Our target is an ATPase from a Bacteroidales bacterium: MRNFKKTFNINAEPSDIYSALTNPYTIELWSGYPAIMPSKAGEEFNMWDGDICGKIIDLVPDKKVVQEWYFGDRELESLVTITITGNGGITAVTVEHTNIPVEDYTNIAEGWNEYYMGAIKRFYNPNF

Our starting binder is a nanobody, numbered sequentially along its chain: EVQLVESGGGLVQPGGSLRLSCAASGRTDGINWMGWYRQAPGKGRELVAGINIGRGSTGYADSVKGRFTISRDNAKNTLYLQMNSLRPEDTAVYYCAFIESGLFRLREERKGYWGQGTLVTVSS

Computed backbone of the complex, before any changes:
Amino acid sequence: MRNFKKTFNINAEPSDIYSALTNPYTIELWSGYPAIMPSKAGEEFNMWDGDICGKIIDLVPDKKVVQEWYFGDRELESLVTITITGNGGITAVTVEHTNIPVEDYTNIAEGWNEYYMGAIKRFYNPNF
Amino acid sequence: EVQLVESGGGLVQPGGSLRLSCAASGRTDGINWMGWYRQAPGKGRELVAGINIGRGSTGYADSVKGRFTISRDNAKNTLYLQMNSLRPEDTAVYYCAFIESGLFRLREERKGYWGQGTLVTVSS
């Protein structure tokens, strides 16, 4: 099992980042795919037509999102903690993703960089 | 290669029920997501409900929650959508999709299989 940890600096307010992580309509805008993203801990979510799915563990508005991500029928607890810190303009978004299966690590790490946080960054800064 | 055939659509009165079926033929190795989508006239395609195969988790769009139930046959590659308390706004072509796991390997094209669709019309 492997862990991923990276901080992304995004030119957006903490509330905009939180919306991009938790509002299914905003998720569809930056990801290009419909999402099922409940607003309640204990409920299950689905992104990219089932490509990433799991359960919401904890939500702290504008500050933190904690999810479990599923890897097939494995009973690993693979936790994602996204921490939002900053004030005005540039927000630091720290992703910590634990217990990633070794065979999936390269794809998951690339996904965080290019298709998840990279996409959110481009969404809020379309002019590059 | 997977081929999908939807059935069970038709004309029904408001408050009625329909059960859609999606039968798969071919090899379904690697399918991780089985979903129902719909497209109403003049609208984009929307996700209605889906099942992730691994943990068996299900999800529903808010507009159908409590009225629709997605299920699958454990031994067969058949997906169902039980639609109860139907409303005129449920009128659409309903599509099933069987989609492989990519874990972010979807950079240019998602590998997925789609049926031809089945029309559901809810009208008095």
């Amino acid at each position: 099992m492997r862990n991923f940890k990276k901080t992304f600096n995004i030119n957006a307010e903490p509330s905009d980042i939180y919306s991009a992580l938790t509002n299914p309509y905003t998720i569809e805008l930056w990801s290009g795919y419909p999402a099922i993203m409940p607003s309640k801990a204990g409920e299950e979510f689905n992104m990219w037509d089932g490509d990433i799915c799991g359960k919401i563990i904890d939500l702290v508005p504008d500050k933190k999102v904690v999810q479990e991500w599923y890897f097939g029928d494995r009973e690993l607890e693979s936790l994602v903690t996204i921490t939002i810190t900053g004030n005005g303009g540039i927000t630091a978004v720290t992703v910590e993703h634990t217990n990633i299966p070794v065979e999936d690590y390269t794809n998951i790490a690339e996904g965080w960089n290019e298709y998840y946080m990279g996409a959110i960054k481009r969404f809020y800064n379309p002019n590059f | 290669e997977v081929q999908l055939v939807e059935s069970g659509g038709g004309l029904v009165q408001p408050g009625g029920s329909l059960r859609l079926s999606c039968a798969a033929s071919g090899r379904t190795d690697g399918i991780n997501w089985m979903g129902w989508y719909r497209q109403a006239p003049g609208k984009g395609r929307e996700l209605v409900a889906g099942i992730n195969i691994g943990r068996g988790s299900t999800g529903y769009a808010d507009s159908v929650k409590g009225r629709f139930t997605i299920s699958r046959d454990n031994a067969k590659n058949t997906l169902y959508l039980q639609m109860n308390s139907l409303r005129p706004e449920d009128t659409a072509v309903y599509y099933c999709a069987f989609i492989e796991s990519g874990l972010f390997r979807l950079r240019e094209e998602r590998k997925g299989y789609w049926g031809q669709g089945t029309l559901v019309t809810v009208s008095s």

Every structure and shift in binding here is a computational prediction, not an observation.

## Candidate 1

If we give the binder W33→R/N52→L/R55→L/R110→Q, it is predicted to bind far worse. In the starting design, our parent, W33 rests against target N46, D49 and G50. Binder R55 pairs with target E68, while binder N52 and R110 hydrogen-bond to target backbone. The candidate finds no reliable placement, perhaps because so much is disturbed at once.

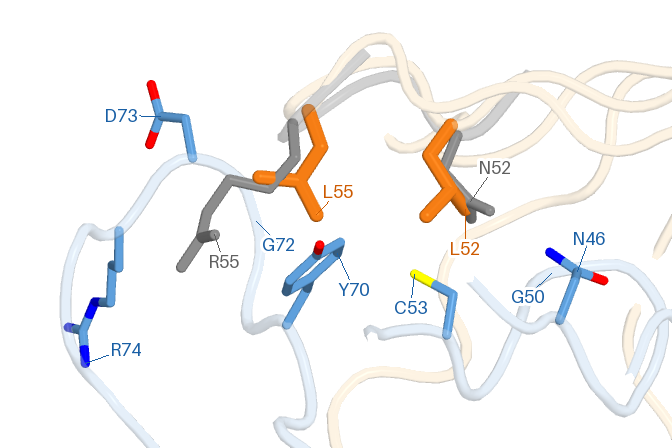
R55→L and N52→L overlaid on the parent's pose, with old side chains gray, new ones orange, and target residues including G50, C53 and Y70 blue. Each close-up shows one of several predicted models, with close polar atoms joined by dashes; some don't hold up in repeat predictions, and the text doesn't count them.

## Candidate 2

With the parent as baseline, N52→D/R55→Y/S57→D/R110→K sharply lowers predicted affinity. The binder sits differently: its D52 now reaches target T106, and its K110 pairs with target D51. Binder positions 55 and 57 lose their partners. Adding acids near target E44 and E68 may disfavor the original arrangement.

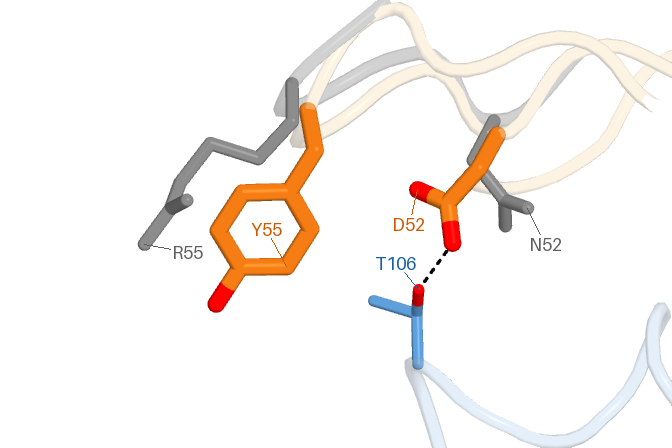
R55→Y and N52→D with target T106, the parent overlaid on the candidate's pose.

## Candidate 3

Introducing W33→T/R110→Y is predicted to lower affinity greatly. No dependable complex emerges, so we reason from the parent. Threonine probably cannot cover target N46, D49 and G50 as tryptophan does, and tyrosine may miss arginine's hydrogen bond to the backbone of target W48.

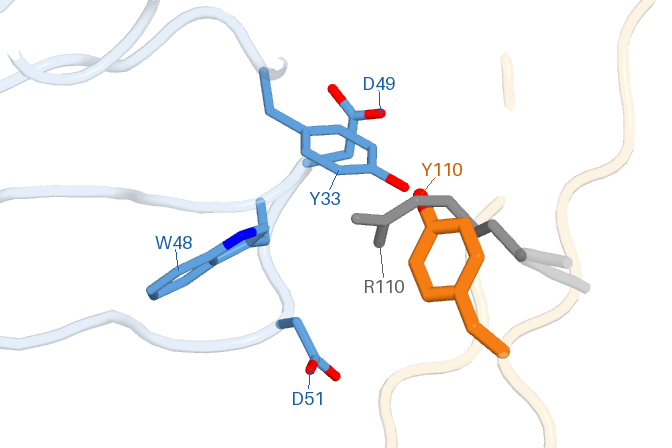
R110→Y on the parent's pose, with target Y33, W48, D49 and D51.

## Candidate 4

Given G102→Y/L106→V/R107→Y/R110→V, the binder is expected to bind much more weakly. These all lie in CDR3, the third binding loop, where the parent's G102 backbone bonds to target D51. A bulky ring could distort that stretch, and valine cannot supply binder R110's side-chain hydrogen bond. The pose is too uncertain to check.

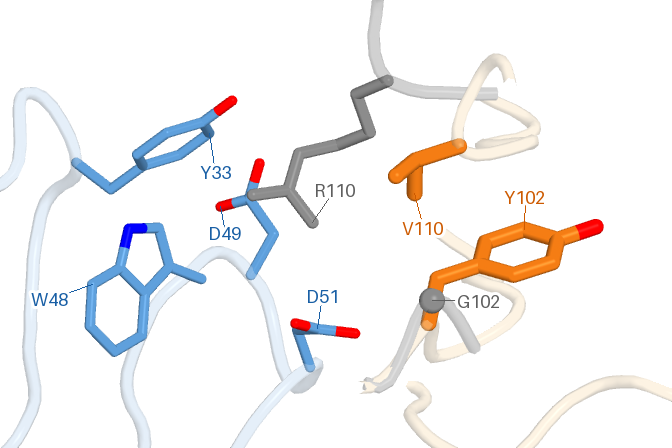
G102→Y and R110→V with target Y33, W48, D49 and D51.

## Candidate 5

Against the parent, T58→V/F104→L/L106→K/R107→E brings a steep fall in computed affinity. Notice the parent's F104, nestled among target W48, I52, W69, I108, G111 and Y115. Leucine may underfill this largely hydrophobic pocket, although without a trustworthy pose we cannot separate that from the other changes.

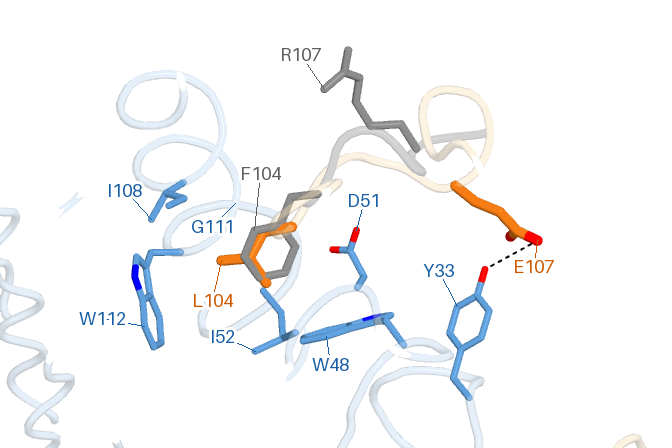
F104→L and R107→E with target W48, I52, I108 and W112.

## Candidate 6

Putting S101→P/L103→V/L106→R/R107→L into the binder cuts its expected affinity substantially. The parent's L103 touches target F71, D104 and I108 while its backbone bonds to target D51. Valine has less reach, and proline may constrain the loop awkwardly, but the candidate's placement is unresolved.

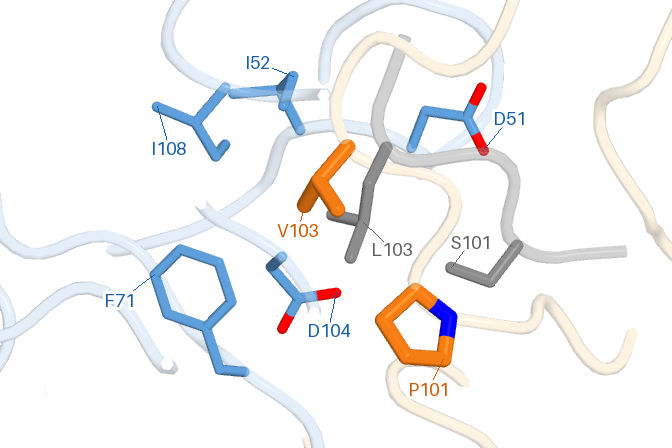
L103→V and S101→P with target D51, F71, D104 and I108.

## Candidate 7

If the binder receives N52→D/G54→V/L103→V/F104→E, far poorer binding is expected. Again there is no convincing pose. One plausible cause is glutamate at binder 104, since burying a charge in the target's hydrophobic pocket would be costly.

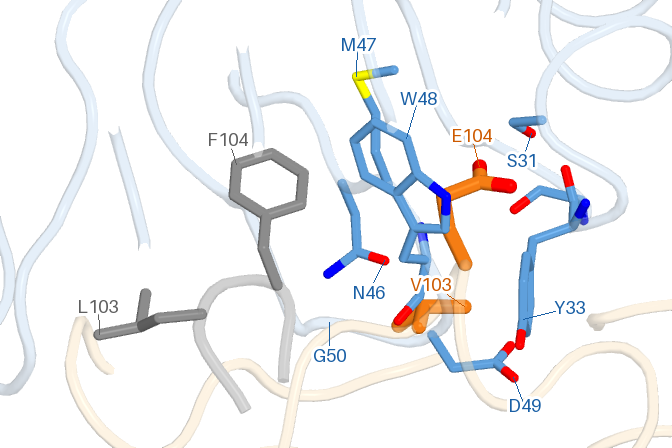
F104→E and L103→V on the parent's pose, with target Y33, W48 and D49.

## Candidate 8

Relative to the parent, N52→I/G59→L raises predicted affinity. Both positions are in CDR2. Binder I52 trades a hydrogen bond to the target's G50 backbone for packing against target E44, C53 and Y70. Where glycine only grazes target I36, leucine spans target I36, E44, F45 and N46.

New polar links also appear, from binder R45, R55 and S57 to target D49, G72 and E44, respectively. Fuller packing plausibly helps, though neither change is tested alone. This becomes our parent.

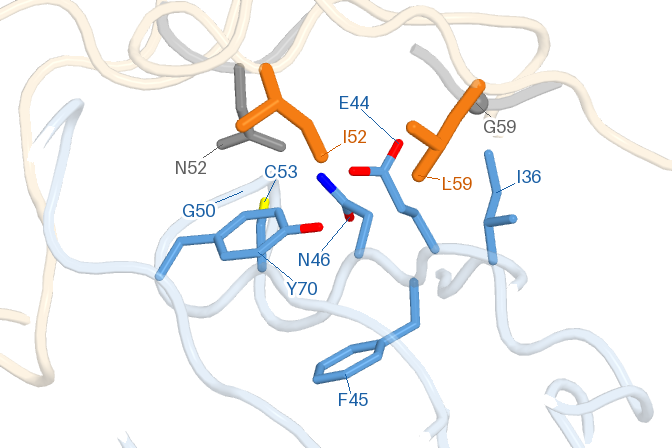
N52→I and G59→L with target I36, E44, F45, C53 and Y70.

## Candidate 9

Introducing L59→A/R107→S lowers modelled affinity dramatically. Alanine keeps only the contact with target I36, serine loses a faint touch on target Y115, and binder R55 lets go of the target's G72 backbone. This suggests that leucine's reach matters, and we keep the parent.

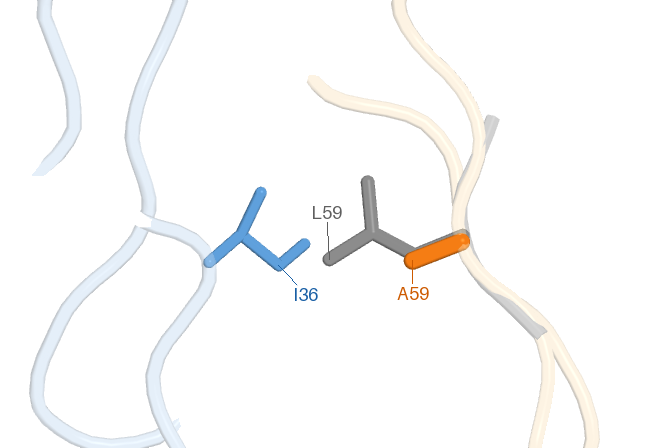
L59→A with target I36, the parent overlaid on the candidate's pose.

## Candidate 10

With F104→M/R107→L, the binder is predicted to bind worse. Methionine stays in the pocket, gaining target Y116 but losing I108 and Y115. Binder L107 finds no lasting partner, and binder R55 loses its bonds to target backbone. A flexible side chain may fill this pocket less well than a flat ring.

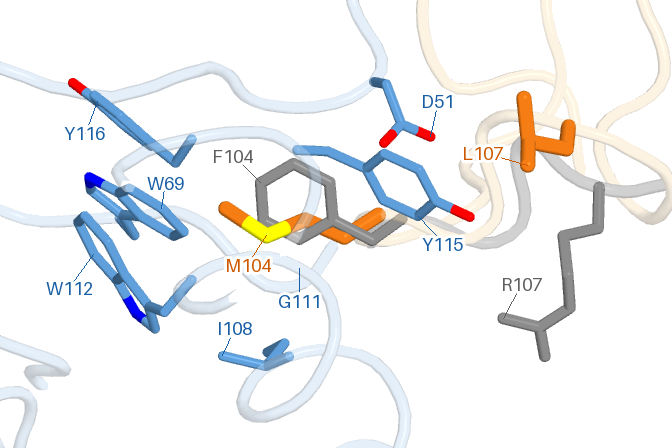
F104→M and R107→L with target W69, I108, Y115 and Y116.

## Candidate 11

Taking the parent as baseline, L106→I/R107→Y increases computed affinity. The old leucine lies against target Y115, which the old arginine just brushes, yet neither replacement touches the target consistently. The contacts do not explain this gain. Both changes join I52 and L59 in the new parent.

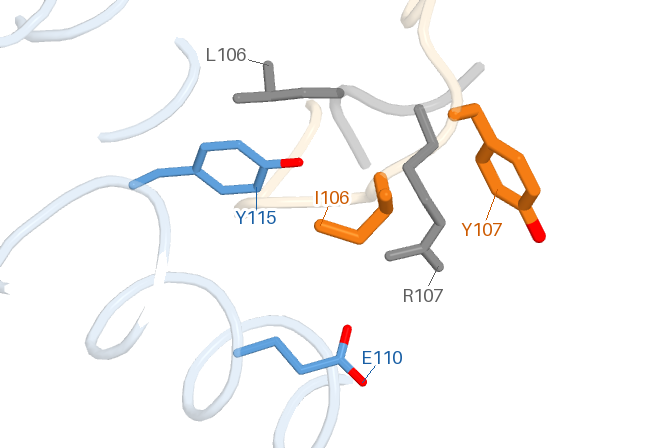
L106→I and R107→Y with target E110 and Y115, the parent overlaid on the candidate's pose.

## Candidate 12

Bringing S57→K/L59→M/I99→N/F104→V into the binder greatly reduces its predicted affinity. The parent's S57 hydrogen-bonds to target E44, its L59 packs alongside, and its I99 skims target D49. Those interactions may suffer, and valine is probably too short for phenylalanine's pocket. No settled pose is available to confirm this.

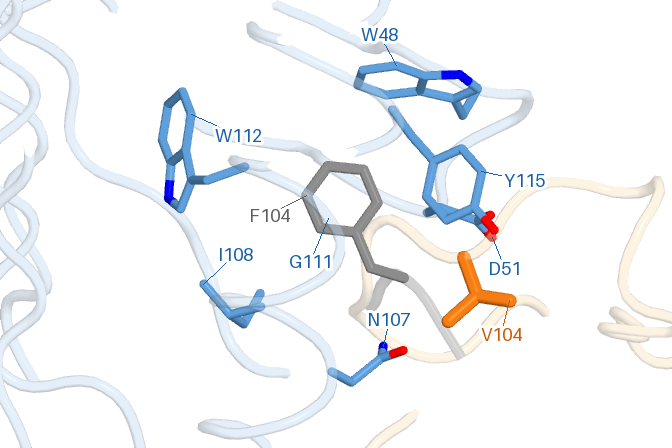
F104→V with target W48, I108, G111 and Y115.

## Candidate 13

If we make G54→D/F104→L, binding is expected to weaken. Binder D54 settles against target G72, and a backbone bond to target D51 shifts from binder G102 to R105. Leucine retains target I52 and I108 but loses W48, W69, G111 and Y115, again suggesting an underfilled pocket. The parent stays.

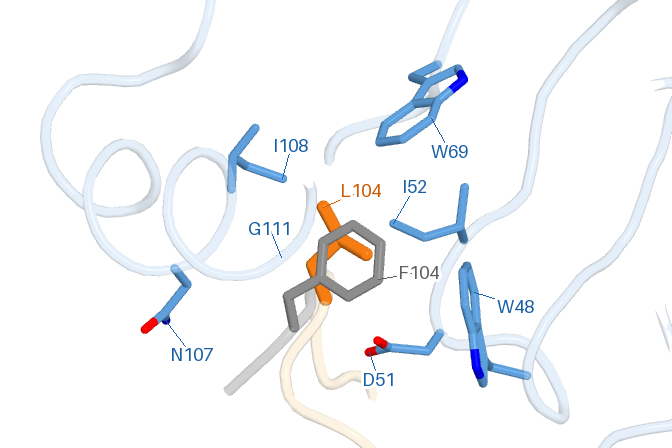
F104→L with target W48, I52, W69 and I108.

## Candidate 14

Compared with the parent, L103→I/R105→A/Y107→L/E109→G raises expected affinity. Binder I103 gains packing against target I52 but gives up a backbone bond to target D51. Alanine sacrifices a salt bridge with target D104, yet the backbones of binder A105 and I106 now both bond to target D51.

Binder L107 meets target E110 and Y115, the latter no longer touched by binder F104, while position 109 stays out of contact. The loop seems to settle more favorably around target D51, though no single change can claim the credit. We carry them all forward.

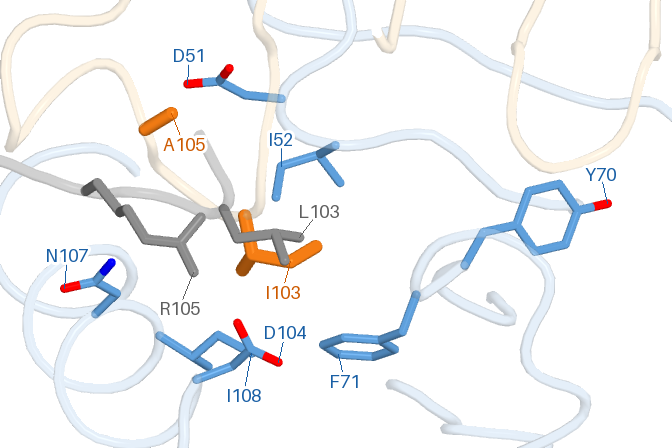
L103→I and R105→A with target D51, I52, F71 and D104.

## Candidate 15

Introducing W33→V/R55→A/S57→R/A105→K is predicted to weaken binding severely. Valine removes the broad ring lying over target N46, D49, G50 and C53. Alanine cannot reproduce arginine's bonds to the backbone of target G72 and R74, and the links from binder 57 and 105 to target E44 and D51 are also at risk. With the placement uncertain, these remain possible causes.

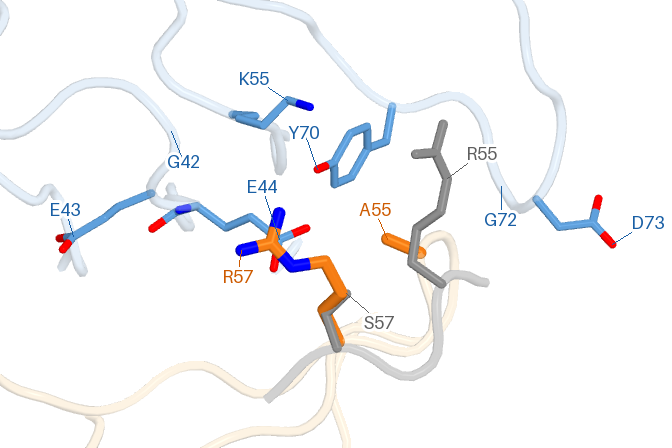
R55→A and S57→R on the parent's pose, with target E44, Y70 and G72.

## What the predictions favor

The best design is candidate 14, predicted to bind far better than the start. It carries N52→I/G59→L/L103→I/R105→A/L106→I/R107→L/E109→G, and its interface is modelled with confidence.

Here is its sequence: EVQLVESGGGLVQPGGSLRLSCAASGRTDGINWMGWYRQAPGKGRELVAGIIIGRGSTLYADSVKGRFTISRDNAKNTLYLQMNSLRPEDTAVYYCAFIESGIFAILEGRKGYWGQGTLVTVSS

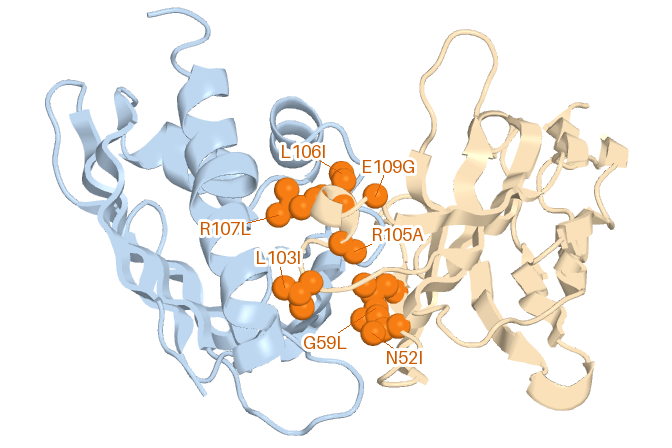
The whole final complex, with the target pale blue, the binder pale orange, and side chains that differ from the start as orange spheres.

So what does this target want? In CDR3, the predictions favor phenylalanine at binder 104, filling the pocket around target W48, I52, W69 and I108, flanked by aliphatic side chains at binder 103, 106 and 107. Target D51 is held by the backbones of binder G102, A105 and I106, and by binder R110, whose positive charge also meets target D49. Context matters, since leucine at binder 107 appears in losing candidates too.

In CDR2, they favor hydrophobic bulk: isoleucine at 52 against target C53 and Y70, and leucine at 59 against target I36 and F45. Binder R55 and S57 supply hydrogen bonds, while the binder's W33 in CDR1 and its framework Y37 lay aromatic rings against target D49.

They argue against shrinking or charging binder 104, trimming 59, putting an acid at 52, or replacing W33, R55 or R110. Each of those warnings comes from candidates carrying several changes, so each remains an inference.